# Side-chain replacements in a minibinder against a Paraburkholderia DUF6881 protein

The target was a DUF6881 domain-containing protein from Paraburkholderia.

Target sequence: MRVSDKPGKADGEQKMDEAFQPIYIDVAWTHDFEAEPIRLVSQLDNQRYEVRKLEFFRDGRVGYADGLKSAMGTQLGELPVPPLIEINSDAQFDARIIESTLFNQLWSKHAFGPEA

Starting binder sequence: MKERYYYFSVKVKKNGEEVNVGVEIPAKDATWKSVKAAIKKEHDVEDVNLALGPHRLIPTKEIVRPSQ

The predicted pose of the binder on its target:
Amino acid sequence: MRVSDKPGKADGEQKMDEAFQPIYIDVAWTHDFEAEPIRLVSQLDNQRYEVRKLEFFRDGRVGYADGLKSAMGTQLGELPVPPLIEINSDAQFDARIIESTLFNQLWSKHAFGPEA
Amino acid sequence: MKERYYYFSVKVKKNGEEVNVGVEIPAKDATWKSVKAAIKKEHDVEDVNLALGPHRLIPTKEIVRPSQ
């Protein structure tokens, strides 16, 4: 007689729901193109993909996108956003991290989604 | 086996005019830096004449090819 068919698989008693904080960035873009945005403000997930975005254009239009709706042709990027040090290595860009409160303030002012 | 490529259409300035140019890059290699480098090499443009923001990496199409 023997009884060693106990896989002993324990899982899931403690989930790690913390750790990942969204990153919010504000990027100024200096250029001479007529129709490209001059400021982009984004919320990034833990893999640095955009999940919400505002684009500010030279003529005062503001575009937004959040995966469900969009305005002014704005679309979420489909590749990870590089680290700020890499963005800032290009003299056209001035990128900084901002607080979630500033992002949400801008979002609520310019994007009229179902959950304002 | 199949391999995915991204095609990007990017606005550049050539001779004072804004025109779109394209690059194709393996999807696994696509980053802001690598797409920018590919455009500069293939189309002979400098950074100041290239409209490619780090949050504007949106391929216009995906291409699937048999890998070699």

All structures and binding effects described here were computed, and none was measured.

## The binder's loop and helix around target Phe93 and Leu79

Step 1 introduced Leu52 to Pro into a loop of the binder, and predicted binding weakened. The leucine had only grazed target Trp29 and Phe93, and the proline kept just the light contact with Phe93. Elsewhere, binder Ala51 came away from target Glu36, binder Trp32 from target Asp90, and binder Leu57 lost its main-chain hydrogen bond to target Glu78. Proline restricts the backbone, so it may have distorted the loop around it. The starting design remained the incumbent, the best design so far.

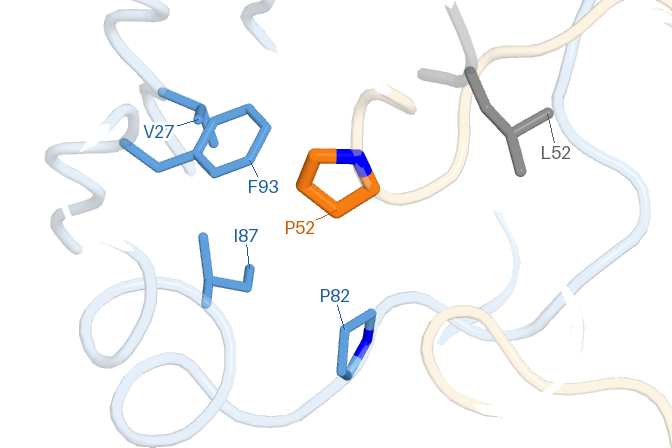
Leu52 to Pro near target Val27, Pro82, Ile87 and Phe93, with the old binder laid onto the new pose, the old side chain in gray, the new one in orange and target residues in blue. Dashes in these pictures mark polar contacts in a single prediction; only those that persist from model to model count as bonds in the text.

In step 2, Trp32 to Gly was predicted to render the binder far less potent at binding the target. From the binder's helix, the tryptophan had rested against target Pro82, Glu86, Ile87, Asp90 and Phe93. The glycine variant could not be placed on the target with confidence, so its contacts were unknown. Glycine has nothing to substitute for the broad indole ring, which probably served as an anchor. The replacement was discarded.

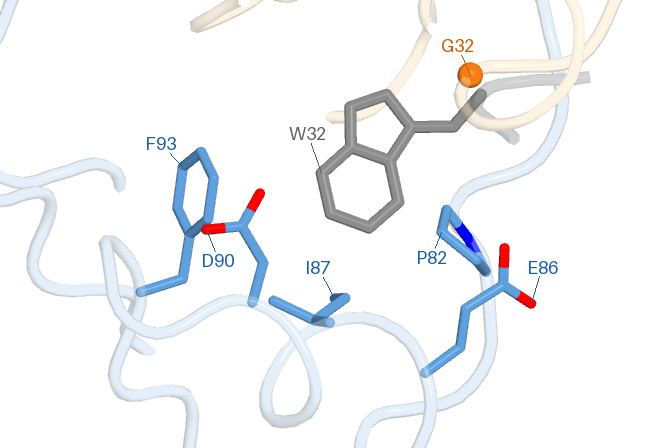
Trp32 to Gly, with the variant laid onto the earlier design's pose beside target Pro82, Glu86, Ile87, Asp90 and Phe93.

After step 3, Gly53 to Pro, modelled binding was improved. The glycine in this binder loop had merely brushed target Trp29 and Phe93, whereas the proline packed against both and against Leu40. Its ring plausibly filled a nonpolar space while stiffening the loop in a suitable shape. The gain came despite apparent costs: binder Trp32 lost contact with target Asp90, and binder Arg56 left target Leu40, stopped packing against Glu55 and approached the like-charged Lys53. This variant became the incumbent.

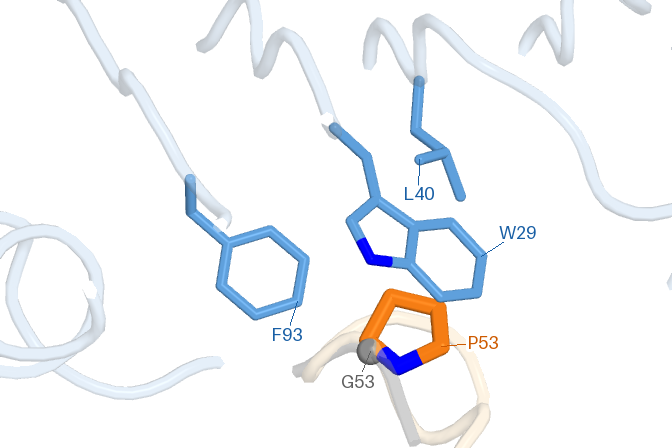
Gly53 to Pro, shown with target Trp29, Leu40 and Phe93.

Step 4 tested Leu57 to Val, for which weaker binding was computed. Both residues lay against target Leu79, but the valine lacked the main-chain hydrogen bond that the leucine had made to target Glu78. Binder Phe8 also lost its packing with target Leu79, as did binder Ile58 with target Leu76. A shorter side chain that branches next to the backbone may have seated this stretch of loop less well. Leu57 was retained.

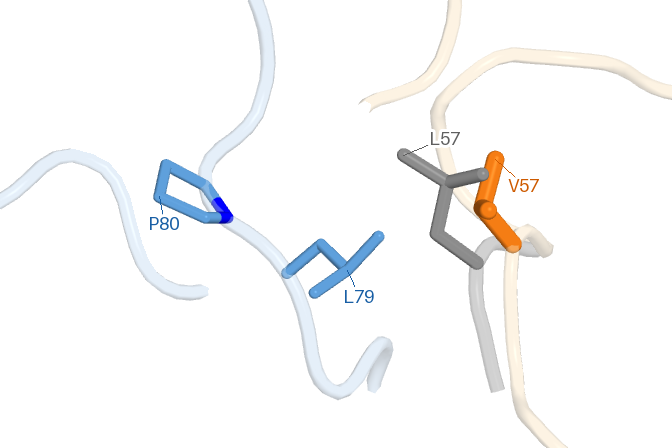
Leu57 to Val, shown with target Leu79 and Pro80.

## The binder's strands and helix opposite the target's loops

In step 5, Val12 to Gly, predicted affinity was compromised. This position in the binder's first strand made only glancing contact with target Phe33 before and after, but Glu18 in the second strand lost its hydrogen bond to the backbone of target Glu34. Valine favors strands and glycine makes them more flexible, so the effect was probably an indirect loosening of the binder. The incumbent was kept.

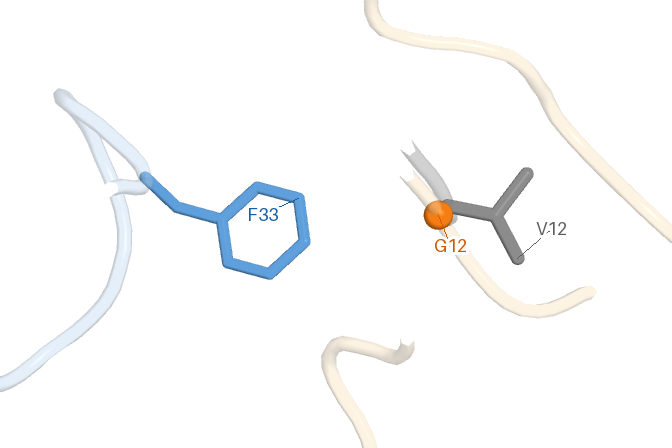
Val12 to Gly, shown with target Phe33.

Lys36 to Asn, in step 6, made the design a looser binder in the prediction. The lysine had reached from the binder's helix to form a salt bridge with target Asp90. Asparagine, shorter and uncharged, found no lasting partner. Loss of the charge pair was the likely cause, and a new contact between binder Lys13 and target Asp32 did not make up for it. Lys36 stayed.

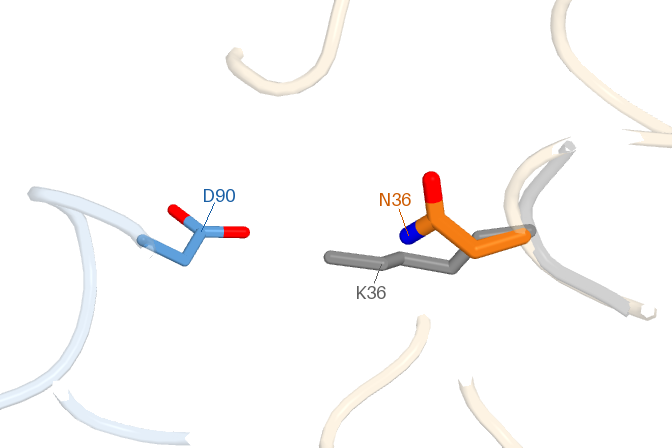
Lys36 to Asn, shown with target Asp90.

When Thr60 to Ser was introduced in step 7, predicted binding stayed about the same. Neither residue, in the binder's third strand, touched the target consistently, so the methyl group that distinguishes them appeared to matter little. The incumbent was unchanged.

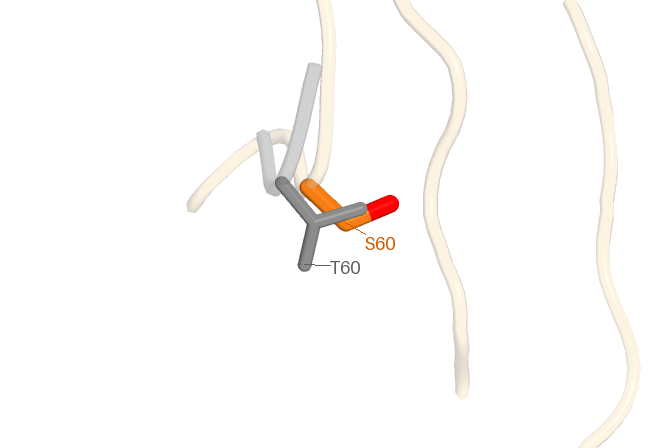
Thr60 to Ser, with no target residue close enough to be drawn.

In step 8, Glu18 to Pro was predicted to leave the binder about as potent as the incumbent. The glutamate had lain against target Phe33 and hydrogen-bonded to the backbone of target Glu34, while the proline made no persistent contact. Those interactions therefore seemed dispensable, which suggested that loss of the same hydrogen bond did not by itself explain step 5. The replacement was not adopted.

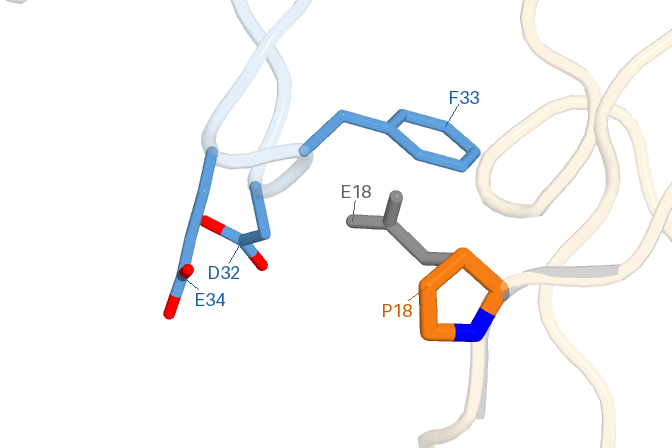
Glu18 to Pro, shown with target Asp32, Phe33 and Glu34.

After step 9, Phe8 to Tyr, modelled binding was reduced. The phenylalanine, in the binder's first strand, had packed against target Leu79, which the tyrosine only skimmed. Binder Pro54 also lost contact with target Phe93, although binder Lys13 and Asp47 gained contacts with target Asp32 and Asp90, respectively. The added hydroxyl may have been hard to accommodate at this nonpolar site without shifting the ring. Phe8 was retained.

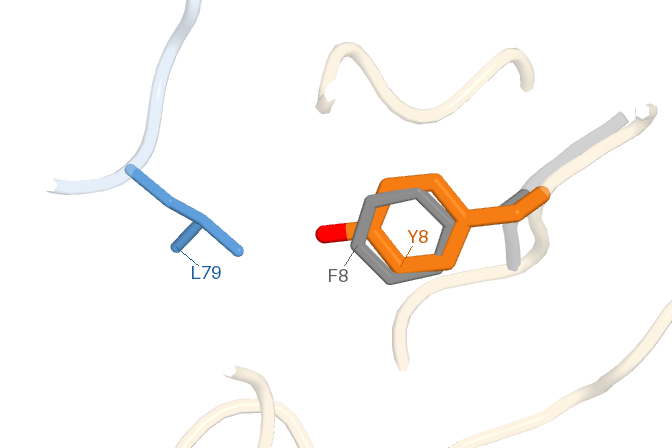
Phe8 to Tyr, shown with target Leu79.

## The target's strands and adjoining loops

Step 10 tested His55 to Asn, for which tighter binding was computed. In the binder's loop, the histidine had packed against target Val27, Leu40, Glu50 and Lys53, with a hydrogen bond from its backbone to Lys53. The asparagine kept that bond and the Leu40 contact, gave up the other packing, and formed a hydrogen bond to target Ser42. A compact amide with a polar partner apparently suited this part of the target's strands better than a bulkier ring did. The variant, carrying both Pro53 and Asn55, became the incumbent.

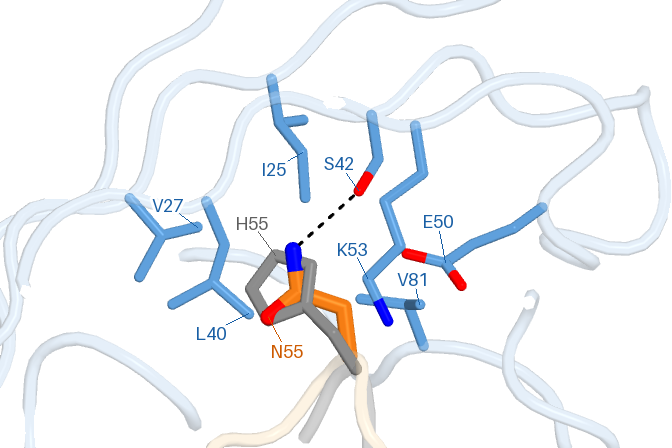
His55 to Asn, shown with target Ile25, Val27, Leu40, Ser42, Glu50, Lys53 and Val81.

In step 11, Leu57 to Phe, predicted affinity was compromised. The phenylalanine preserved the leucine's packing against target Leu79 and its main-chain hydrogen bond to Glu78, and added a main-chain bond to Leu79. Binder Tyr6 also reached Leu79, binder Pro59 shifted there from Glu78, and binder Asn55 gained a hydrogen bond to the backbone of target Leu40. These richer contacts did not explain the result. Taken with step 4, it suggested that leucine's size and shape fitted better than either alternative, and Leu57 stayed.

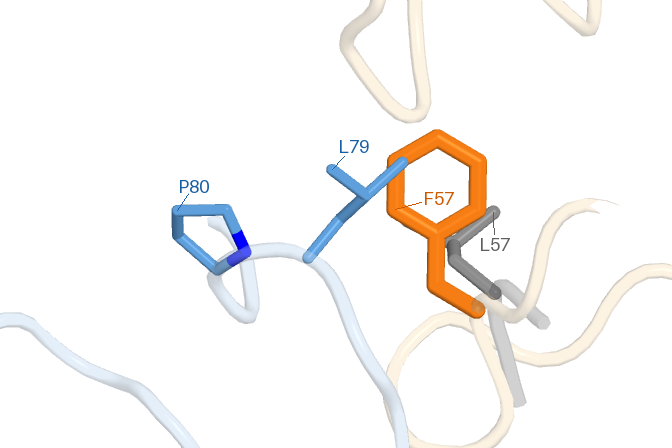
Leu57 to Phe, shown with target Leu79 and Pro80.

Asp47 to Glu, in step 12, made the binder neither tighter nor looser in the prediction. Both loop residues hydrogen-bonded through their backbone to target Gln92, and both held a negative charge near target Asp90. The glutamate and binder Trp32 gained packing against Asp90, while binder Arg56 lost its contact with target Pro37 and its salt bridge to target Glu55. These shifts may have offset one another, with the likely repulsion unrelieved. The incumbent was kept.

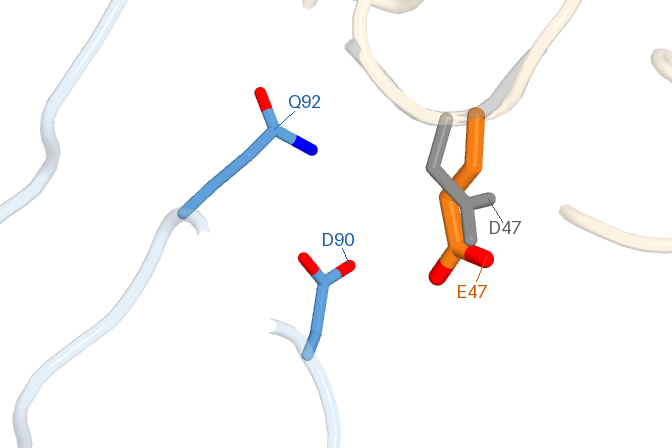
Asp47 to Glu, shown with target Asp90 and Gln92.

When Phe8 to Val was introduced in step 13, predicted binding weakened greatly. Unlike the phenylalanine, the valine made no stable contact with target Leu79 or any other target residue. Binder Ala30 met Leu79 instead, and binder Ile58 came away from target Gly77. Together with the milder setback for tyrosine, this implied that the position needed both reach and a nonpolar tip. The replacement was discarded.

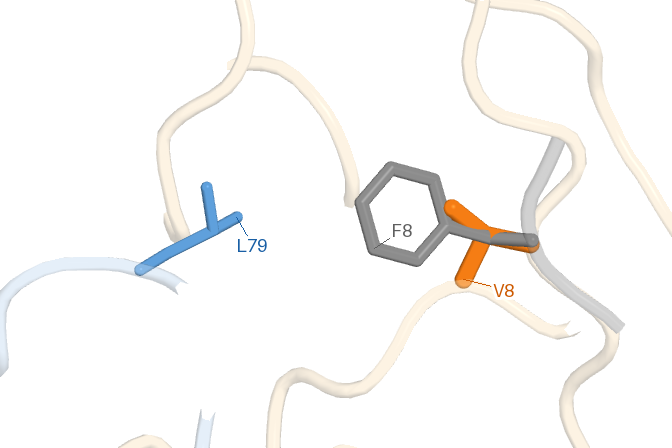
Phe8 to Val, shown with target Leu79.

In step 14, Pro53 to Asn was predicted to render the binder much less potent than the incumbent. The asparagine still lay against target Trp29 and Leu40 but lost the proline's contact with Phe93, while binder Trp32 regained target Asp90. Placing a polar amide among nonpolar side chains and releasing the loop's backbone restraint probably both contributed. This agreed with proline's advantage over glycine in step 3, and Pro53 was retained.

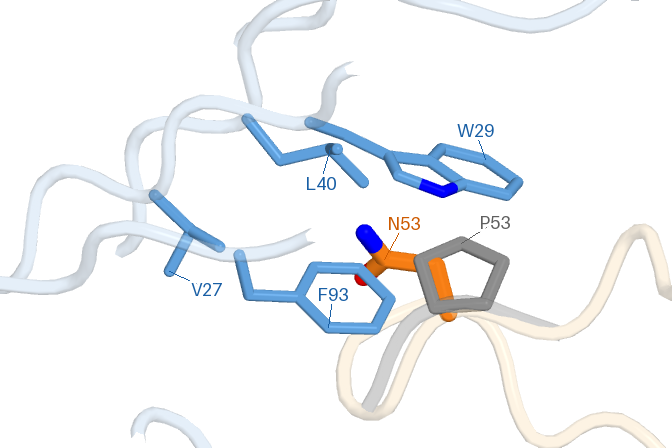
Pro53 to Asn, shown with target Val27, Trp29, Leu40 and Phe93.

## The acidic target loops at Glu36 and Glu78

After step 15, Lys11 to Arg, modelled binding was essentially unchanged. The lysine, in the binder's first strand, had rested on target Phe33 and formed a salt bridge with target Glu36. The arginine kept only the Phe33 contact. The bridge may have been worth little, as is common for charge pairs exposed to water. The replacement was not carried forward.

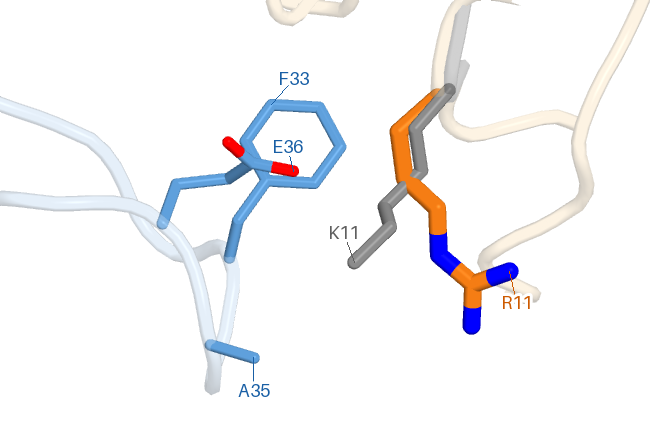
Lys11 to Arg, shown with target Phe33, Ala35 and Glu36.

Step 16 tested Ile58 to Lys, for which roughly unaltered binding was computed. The isoleucine had run along target Gln75, Leu76, Gly77 and Glu78. The lysine touched Gln75 and Glu78 and formed a salt bridge with the latter. In the same binder loop, Leu57 gained a main-chain hydrogen bond to target Leu79, and Pro59 lost contact with target Glu78. The new polar interactions seemed to balance the lost packing, and the incumbent stood.

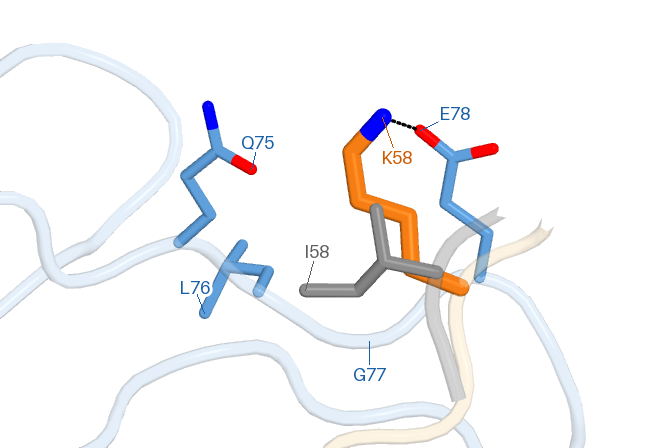
Ile58 to Lys, shown with target Gln75, Leu76, Gly77 and Glu78.

## The interface as a whole

The best design was the incumbent from step 10, which combined Gly53 to Pro with His55 to Asn. It was predicted to bind far better than the starting design, and its interface was modelled with confidence.

Final binder sequence: MKERYYYFSVKVKKNGEEVNVGVEIPAKDATWKSVKAAIKKEHDVEDVNLALPPNRLIPTKEIVRPSQ

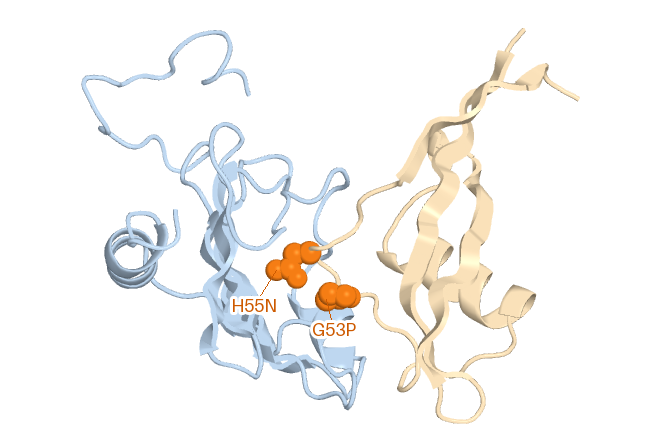
The whole final complex, with the target in pale blue, the binder in pale orange and the side chains that differ from the start, Pro53 and Asn55, as orange spheres.

The predictions favored a binder that covered the target's nonpolar surface with a helix-borne tryptophan and a closely fitted loop. Binder Trp32 and Pro54 shared the patch formed by target Pro82, Ile87 and Phe93. Binder position 53 did best with a rigid, nonpolar proline against target Trp29, Leu40 and Phe93, and position 55 with a small amide able to hydrogen-bond to target Ser42. Target Leu79 was best served by phenylalanine at binder position 8 and leucine at 57, whose backbone paired with target Glu78. A long, positively charged side chain was favored at binder position 36, opposite target Asp90. Binder Arg56 paired with target Glu36 and Glu55, although neither it nor Pro54 was tested by replacement.

The predictions disfavored glycine at binder positions 12 and 32, proline at 52, glycine or asparagine at 53, and asparagine at 36. They also argued against shortening or hydroxylating Phe8, and against either a smaller branched residue or an aromatic one at 57. The replacements tried at binder positions 11, 18, 47, 58 and 60 were tolerated without benefit. Added contacts alone did not ensure better predicted binding, and the gains came where a loop residue appeared to match the shape and polarity of the target surface beneath it.